Student: The target is the bacterial divalent-cation tolerance protein CutA: MSGEIIVLVTSANGDEASKIAEALVRERLAACVNIISDVESVYRWEGKVARDREMLLVIKTTADRYSELEQRIHKLHSYSTPEVVAIPIQQGSANYLTWLRESVER

The starting antibody, numbered sequentially along each chain, is: VH: DVQLQESGPGLVKPSQSLSLTCSVTGYSITGAYYWSWIRQFPGNKLEWMGYIDFDGDTEFNPSLKSRFSITRDTSKNQFFLKLNSVTTEDTATYYCTRQHVRQLFIGFWGQGTSVTVSS VL: DIQLTQTTSSLSASLGDRVTISCRASQDVSDKLNWYQQKPDGTVKLLIYYADRLHSGVPSRFTASGSGRDYSLAISNLEQEDIATYFCQQALTKVWTFGGGTKLEIK

A model of the two together, with the target as the first chain:
Amino acid sequence: MSGEIIVLVTSANGDEASKIAEALVRERLAACVNIISDVESVYRWEGKVARDREMLLVIKTTADRYSELEQRIHKLHSYSTPEVVAIPIQQGSANYLTWLRESVER
Amino acid sequence: DVQLQESGPGLVKPSQSLSLTCSVTGYSITGAYYWSWIRQFPGNKLEWMGYIDFDGDTEFNPSLKSRFSITRDTSKNQFFLKLNSVTTEDTATYYCTRQHVRQLFIGFWGQGTSVTVSS
Amino acid sequence: DIQLTQTTSSLSASLGDRVTISCRASQDVSDKLNWYQQKPDGTVKLLIYYADRLHSGVPSRFTASGSGRDYSLAISNLEQEDIATYFCQQALTKVWTFGGGTKLEIK
């Protein structure tokens, strides 16, 4: 049984974020993608603290689509090592979760 | 939108120092980028000269490092090229550029400024 | 340093043609090969990154391929705006190097 998941992806800019979001929804790898602009990212890079302004994609899909979704993101993403992280949806409204599962069925 | 604009003298005499400014608008030079100088010689050859990173650390093309420095002024959002003891062989168009630290390509180029080294 | 050779320095074609520009590296660059367009006014823009990936906003008539040491850029259905010099660039090593450029002219 596949569980519903949220996948978090950071992206370099709005054009890239839109390209990824549209491809994932069109190809039925995601039911929905929310794009949040102006995310301030703080991380270590080469032993130093970097600060970045990015886009955040909040992707709704199912666990059984995750592998294919991740591969598709790697092909579209401009970072050499993209950030792709999944979180299980513990609870949701039944009608919404049904719609989510149906949206990503092949 | 992010813009990079080079400025400085277009003519420099041999043995003097060349100083150029890159003015950056739309994004802080303390953001997660490498800020580079690239020059293009007559005949089209491009040469990467070096960068200053988001933390102020520099990396230079070994061919230039005894004559070349990059500095920055974060309050003005500018970074600078200084090339000492110029010769006519330093005649080129100079570009400043921006590369995100997680990307392996140059995402933004300035418009370029032409510098002639001549008596 | 890694040398990049663009054997053709100048190329003439007609509107609507398809042209191919080659770039050969002195060693394997593992698809870390990018293409830039320099317009006659000196403006430089990224076209292709990582051997074959189209940069945002670049027309789909631009394509690229290659691996190892051999890479190419193709332009289909040439338009007047494609008059430019095209450069390859390797990002495998810290000292970036560029090809010598291929100038495209429309006859």
């Amino acid at each position: 049984m596949s569980g519903e998941i949220i996948v978090l992806v950071t992206s370099a800019n709005g054009d890239e974020a839109s390209k990824i979001a549209e491809a994932l929804v069109r190809e039925r790898l995601a039911a929905c993608v929310n794009i949040i602009s102006d995310v301030e990212s703080v991380y270590r890079w080469e032993g130093k603290v970097a600060r970045d302004r990015e886009m955040l994609l909040v992707i709704k899909t199912t666990a059984d689509r995750y592998s294919e979704l991740e591969q598709r993101i790697h092909k579209l993403h401009s970072y050499s090592t993209p950030e792709v992280v999944a979180i299980p949806i513990q609870q949701g409204s039944a009608n919404y979760l049904t719609w989510l599962r149906e949206s990503v069925e092949r | 939108d992010v813009q990079l604009q080079e400025s400085g003298p277009g003519l420099v005499k041999p043995s003097q120092s060349l100083s150029l400014t890159c003015s950056v608008t739309g994004y802080s030079i303390t953001g997660a980028y490498y800020w580079s100088w690239i020059r293009q010689f007559p005949g089209n050859k491009l040469e990467w000269m070096g960068y200053i990173d988001f933390d102020g650390d520099t990396e230079f093309n070994p061919s230039l490092k005894s004559r070349f420095s990059i500095t920055r002024d974060t309050s003005k959002n500018q970074f600078f090229l200084k090339l000492n003891s110029v010769t006519t062989e330093d005649t080129a168009t100079y570009y400043c550029t921006r590369q995100h630290v997680r990307q392996l390509f140059i995402g933004f180029w300035g418009q370029g400024t032409s510098v002639t080294v001549s008596s | 340093d890694i040398q990049l050779t663009q054997t053709t320095s100048s190329l003439s074609a007609s509107l609507g043609d398809r042209v191919t520009i080659s770039c050969r590296a002195s060693q394997d660059v593992s698809d870390k090969l990018n293409w830039y367009q320099q317009k006659p006014d000196g403006t430089v823009k990224l076209l292709i990154y990582y051997a074959d990936r189209l940069h945002s906003g670049v027309p789909s008539r631009f394509t690229a391929s290659g691996s190892g040491r051999d890479y190419s850029l193709a332009i289909s259905n040439l338009e007047q705006e494609d008059i430019a010099t095209y450069f390859c660039q390797q990002a495998l090593t810290k000292v970036w190097t560029f090809g010598g450029g291929t100038k495209l002219e429309i006859k």

Tutor: All structures and outcomes here are computed rather than measured, with each change judged by how a model rates the predicted interface.

Student: What does heavy Gly31Arg + Asp55Ala do? Gly31 in CDR-H1 grazes target Arg51, and Asp55 in CDR-H2 rests against target Lys48.

Tutor: Predicted binding is much weaker, and the model cannot place the antibody with confidence. Arginine may be hard to fit into a glycine's space, but either replacement could be responsible.

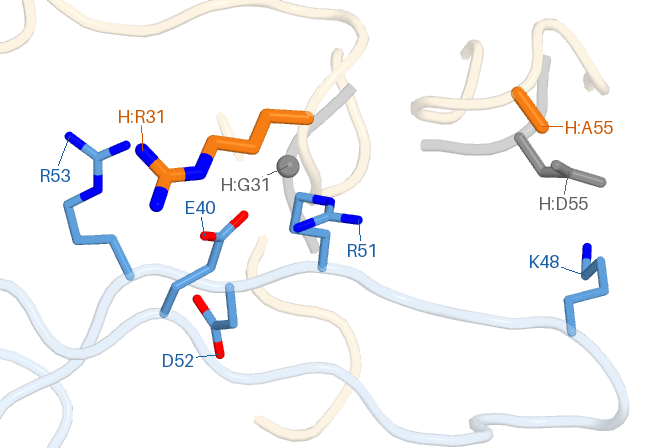
Heavy Gly31Arg + Asp55Ala overlaid on the earlier pose near target Glu40, Lys48 and Arg51, with old side chains gray, new ones orange and target residues blue. Throughout, dashed lines are the polar contacts of just the one model drawn; the text follows the consensus of the predictions, so the two can differ.

Student: How about heavy Leu104Glu + light Arg53Asn + light Leu92Tyr? Leu104 touches target Ser80, Arg53 hydrogen-bonds to the backbone of target His74 and His77, and Leu92 has no stable contact.

Tutor: The predicted effect is positive, and this becomes the working design. Glu104 still touches Ser80, Tyr92 makes no lasting contact, and Asn53 only brushes target Lys19, Lys75 and Leu76. Nearby, light Asp52 gains a salt bridge to Lys75, light Tyr49 bonds to Leu76's backbone, and the backbone of light Leu54 bonds to Lys19. Removing a long cation may let CDR-L2 settle beside these lysines, though no replacement is isolated.

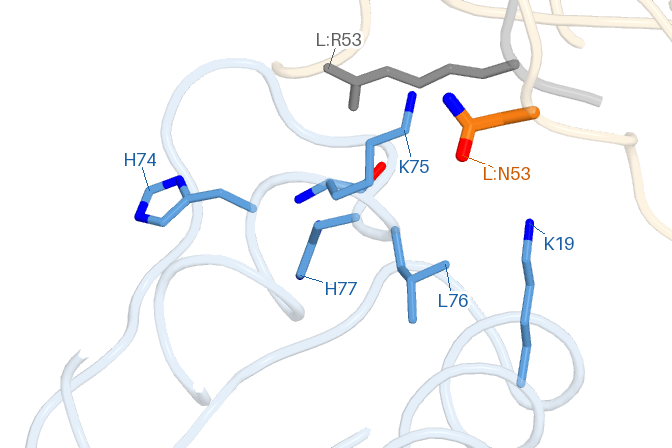
Light Arg53Asn with target Lys19, His74, Lys75, Leu76 and His77.

Student: And heavy Gly31Arg + Arg102Lys? Gly31 skims target Arg51. Arg102 in CDR-H3 lies against target Tyr43, Trp45 and Tyr79, forms salt bridges with Asp52 and Glu54, and pairs backbones with Ser80.

Tutor: This is expected to hurt badly, leaving no reliable pose. Lysine keeps the charge but offers fewer hydrogen bonds. That could matter here, as could crowding at heavy 31.

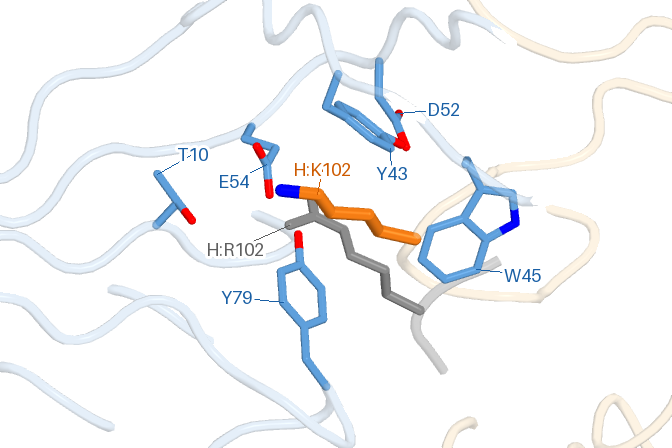
Heavy Arg102Lys with target Tyr43, Trp45, Asp52, Glu54 and Tyr79.

Student: What about heavy Asp57Gly + heavy Arg102Ala + light Asn53His? Asp57 forms a salt bridge with target Lys48, Arg102 sits among the aromatics and acids, and Asn53 makes only glancing contacts.

Tutor: The variant is far less likely to bind, by the model, and its placement is uncertain. Stripping the side chains behind the salt bridges to Lys48, Asp52 and Glu54 is a plausible cause.

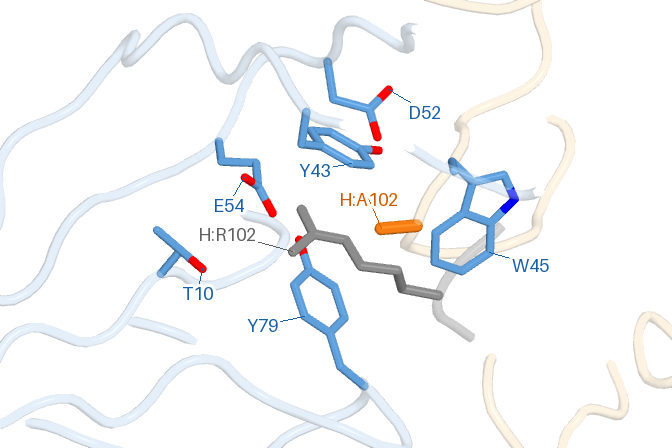
Heavy Arg102Ala with target Tyr43, Trp45, Asp52, Glu54 and Tyr79.

Student: Take heavy Gly31Arg + light Val95Pro. Gly31 is just within reach of target Arg51, while Val95 in CDR-L3 has no steady contact.

Tutor: The predicted effect is strongly negative, with no trustworthy pose. Proline could distort its loop, but Arg31 recurs in setbacks, suggesting that it fits poorly in these surroundings.

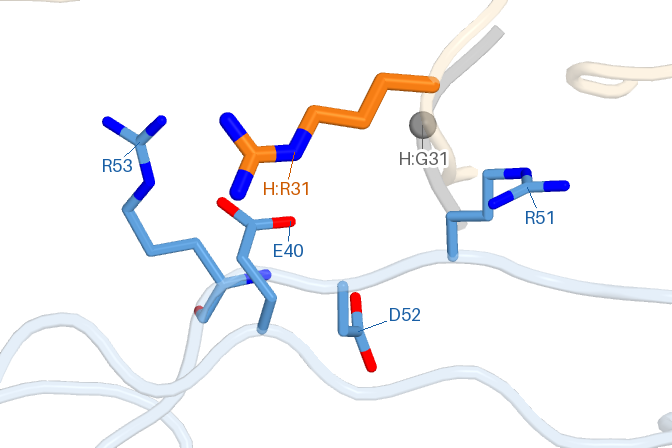
Heavy Gly31Arg overlaid on the earlier pose beside target Glu40, Arg51, Asp52 and Arg53.

Student: What happens with heavy Phe54Tyr + light Tyr49Ser? Phe54 covers target Lys48 and Ala50. Tyr49, a framework residue, leans on target Ser78 and bonds to Leu76's backbone.

Tutor: Predicted binding is weaker. Tyr54 gains a hydrogen bond to the backbone of target Trp45, but Ser49 loses touch with the target, and light Ser56 loses its bond to target Asp15. Serine is probably too short to stand in for the ring.

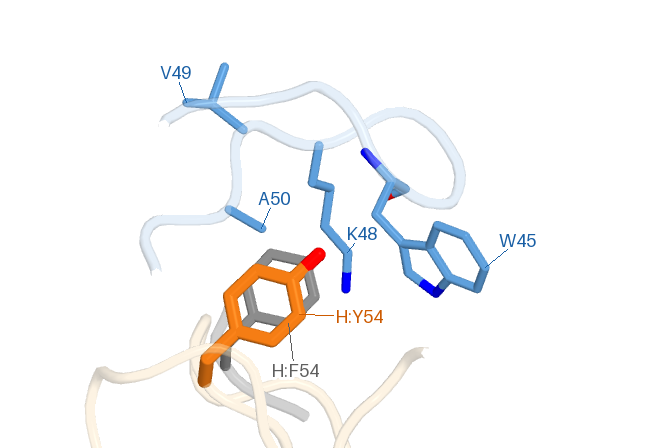
Heavy Phe54Tyr with target Trp45, Lys48, Val49 and Ala50.

Student: And heavy Gly31Leu + heavy Phe105Val + light Tyr50Phe? Gly31 grazes target Arg51. Both rings press on target Ser78, and Tyr50 also bonds to its backbone.

Tutor: That is predicted to be highly deleterious, and no convincing complex emerges. Phenylalanine lacks the bonding hydroxyl and valine offers less surface, so the hold on Ser78 may suffer. Leu31 could also contribute.

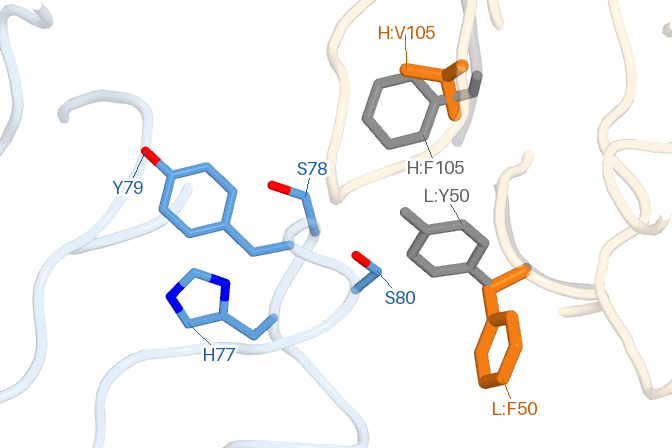
Light Tyr50Phe and heavy Phe105Val overlaid on the earlier pose around target His77, Ser78, Tyr79 and Ser80.

Student: How does heavy Tyr34Leu + Val101Phe fare? Tyr34 hydrogen-bonds to target Trp45 and Glu46, and Val101 sits against Trp45.

Tutor: It is expected to hurt. Phe101 reaches both Trp45 and target Lys48, and heavy Asp55 gains a salt bridge to that lysine. However, Leu34 makes no stable contact and heavy Glu104 leaves target Ser80. The gains apparently do not repay the loss of tyrosine's hydrogen bonds.

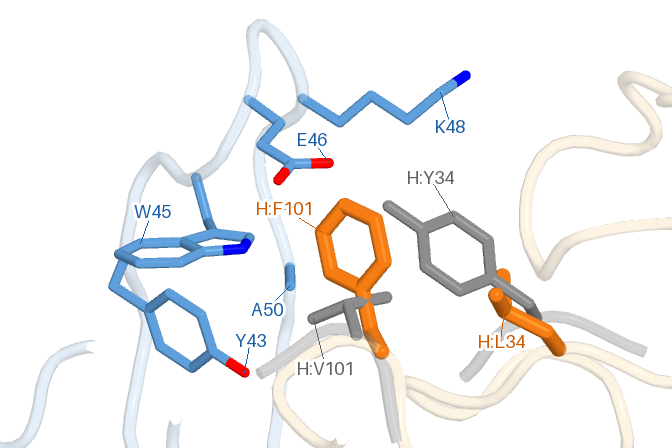
Heavy Val101Phe and Tyr34Leu with target Tyr43, Trp45, Glu46 and Lys48.

Student: What of light Tyr49Trp + Asn53Asp? Tyr49 holds target Leu76 and Ser78, while Asn53 brushes target Lys19, Lys75 and Leu76.

Tutor: By the model, this variant is less likely to bind. Asp53 forms a salt bridge with Lys75, and Trp49 lies against target His77 and Ser78, but the Leu76 bond disappears, as does heavy Glu104's contact with Ser80. Both replacements of Tyr49 so far give up that bond, which suggests its hydroxyl matters.

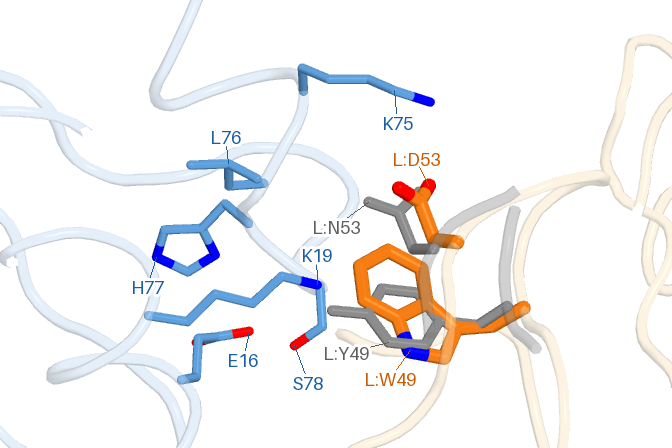
Light Tyr49Trp and Asn53Asp with target Lys19, Lys75, Leu76, His77 and Ser78.

Student: Consider heavy Tyr27Val + Asp55Ala. Tyr27 in CDR-H1 now only skims target Arg51 and Asp52, and Asp55 rests on target Lys48.

Tutor: The pair is expected to help, and both enter the working design. Val27 has no steady target contact, and Ala55 still rests on Lys48, so the contacts do not explain the gain. Evidently Ala55, also present in the first variant, can be tolerated.

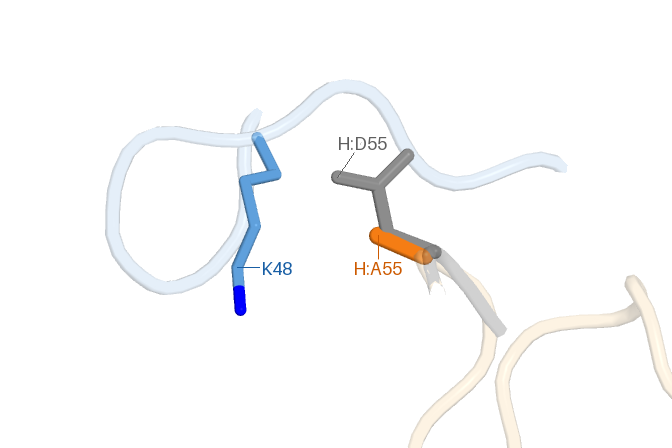
Heavy Asp55Ala beside target Lys48.

Student: And heavy Tyr51Arg + Phe54Tyr + His100Leu? Tyr51 has no stable contact, Phe54 spans target Trp45, Lys48, Val49 and Ala50, and His100 bonds to target Asp52 and touches Tyr79.

Tutor: This is predicted to be neutral, so the working design stands. Tyr54 bonds to the backbone of Trp45 and Lys48, while Leu100 gives up the histidine's contacts and merely grazes target Ala12. Heavy Arg51 brushes target Glu46. Gains and losses may cancel.

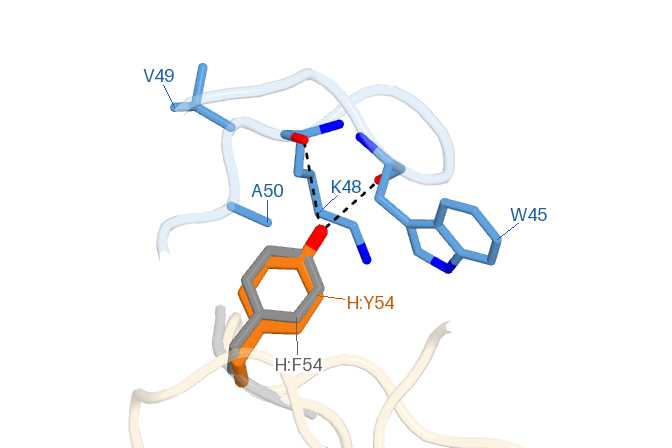
Heavy Phe54Tyr with target Trp45, Lys48, Val49 and Ala50.

Student: What about heavy Gly31Ala + heavy Arg102Gly + light Tyr49Arg? Gly31 skims target Arg51, and Tyr49 holds Leu76 and Ser78. Arg102 retains the target's aromatics and Ser80, with its salt bridge now only to Glu54.

Tutor: Predicted binding is far weaker, without a dependable pose. Glycine would empty the aromatic pocket, and Arg49 would put a cation near the target's lysines. Either could do damage, and Ala31 is not cleared.

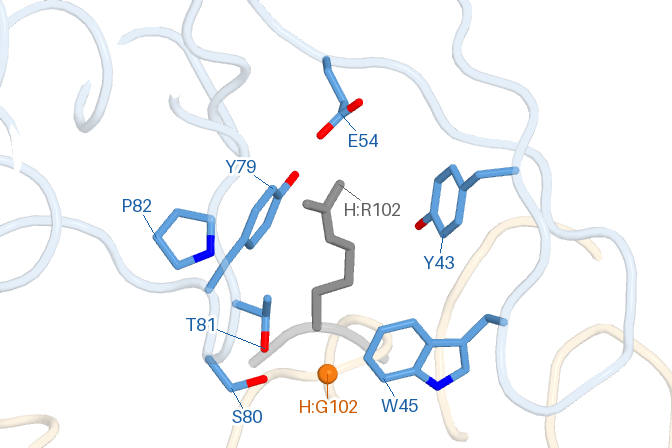
Heavy Arg102Gly overlaid on the earlier pose near target Tyr43, Trp45, Glu54 and Tyr79.

Student: How does heavy Gly31Arg + Arg102Lys do in the present working design? Gly31 grazes target Arg51, and Arg102 lies among the aromatics, paired with target Glu54.

Tutor: Here it is predicted to be beneficial, and both are kept. Arg31 forms a salt bridge with target Glu40 and lies along Arg51, despite the like charge of target Arg53 nearby. Lys102 preserves the aromatic contacts, the Glu54 bridge and the backbone pairing with Ser80.

The same pair fares very badly before heavy Tyr27Val + Asp55Ala. Since Ala55 does not rescue Arg31 in the first variant, one inference is that the smaller Val27 makes room for it.

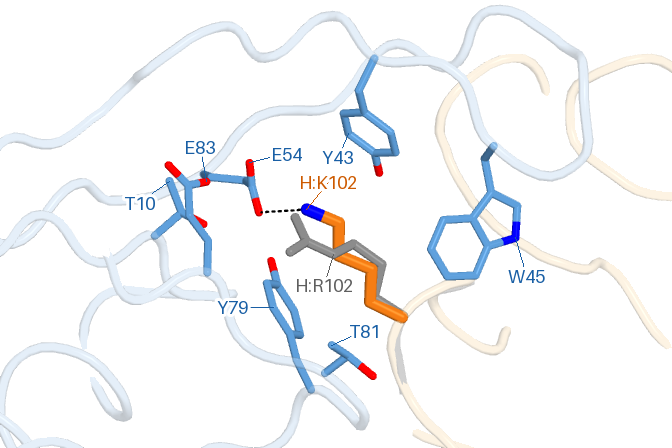
Heavy Arg102Lys with target Tyr43, Trp45, Glu54 and Tyr79.

Student: And heavy Arg31Ala + Phe105Val? Arg31 engages target Glu40 and Arg51, and Phe105 presses on target Ser78.

Tutor: The predicted effect is sharply negative, and the model finds no secure placement. Alanine cannot make the Glu40 bridge, and Val105 again accompanies a large loss, so both may contribute.

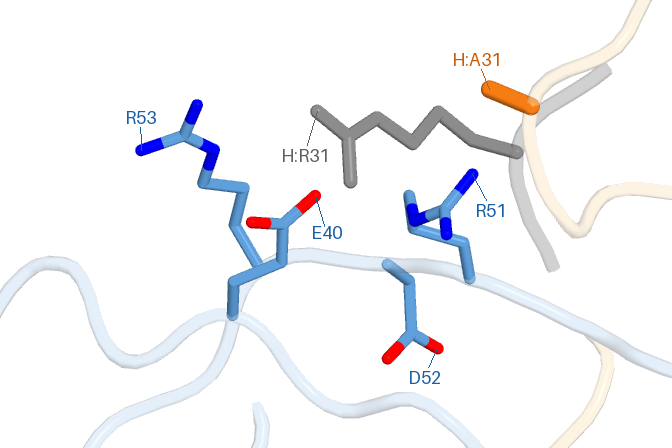
Heavy Arg31Ala with target Glu40, Arg51, Asp52 and Arg53.

Student: What does heavy Ala55Ser + Val101Ala + Phe105Tyr do? Those positions rest on target Lys48, Trp45 and Ser78, respectively.

Tutor: It is expected to hurt greatly, with no credible pose. Alanine would cover less of Trp45, and the added hydroxyls may be awkward to accommodate, but their shares cannot be separated.

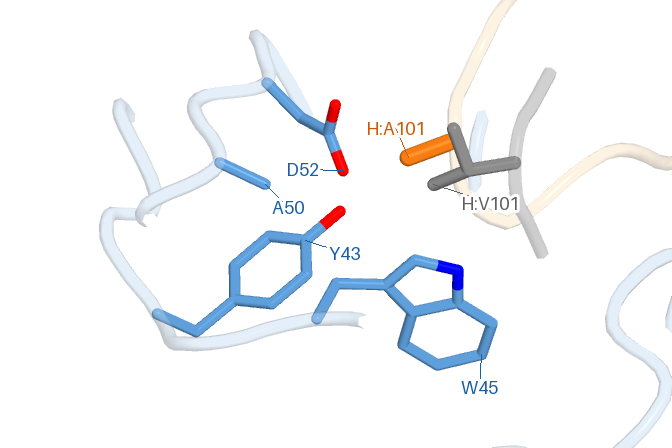
Heavy Val101Ala with target Tyr43, Trp45, Ala50 and Asp52.

Student: Which design comes out best overall?

Tutor: The one carrying heavy Tyr27Val + Gly31Arg + Asp55Ala + Arg102Lys + Leu104Glu and light Arg53Asn + Leu92Tyr. Its predicted binding is much stronger than at the start, and its modelled interface is confident.

Its sequence is: VH: DVQLQESGPGLVKPSQSLSLTCSVTGVSITRAYYWSWIRQFPGNKLEWMGYIDFAGDTEFNPSLKSRFSITRDTSKNQFFLKLNSVTTEDTATYYCTRQHVKQEFIGFWGQGTSVTVSS VL: DIQLTQTTSSLSASLGDRVTISCRASQDVSDKLNWYQQKPDGTVKLLIYYADNLHSGVPSRFTASGSGRDYSLAISNLEQEDIATYFCQQAYTKVWTFGGGTKLEIK

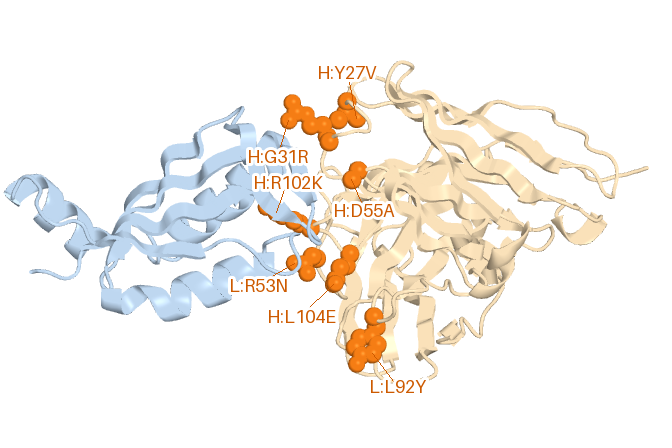
The whole final complex, with the target pale blue, the antibody pale orange and side chains that differ from the start as orange spheres.

Student: What does this target want from a binder?

Tutor: The predictions favor a long, positive side chain at heavy 102, lying among target Tyr43, Trp45 and Tyr79 and reaching Glu54. Around it, they favor heavy Tyr34 bonding to Trp45 and Glu46, Val101 against Trp45, a ring at heavy 54, and heavy Asp53 and Asp57 facing target Lys48. Heavy Arg31 can add a bridge to target Glu40, but is favored only once Val27 and Ala55 are both present.

Around target Ser78, they favor heavy Phe105 and the tyrosines at light 49 and 50, whose hydroxyls can bond to exposed backbone. Beside target Lys19 and Lys75, the preferred arrangement has light Asp52 with a short, neutral residue at light 53.

They disfavor truncating heavy 102, shrinking the side chains that cover Trp45 and Ser78, and trading away those tyrosines' hydrogen bonds. Because the replacements come in groups, each preference is an inference that may shift with its neighbours.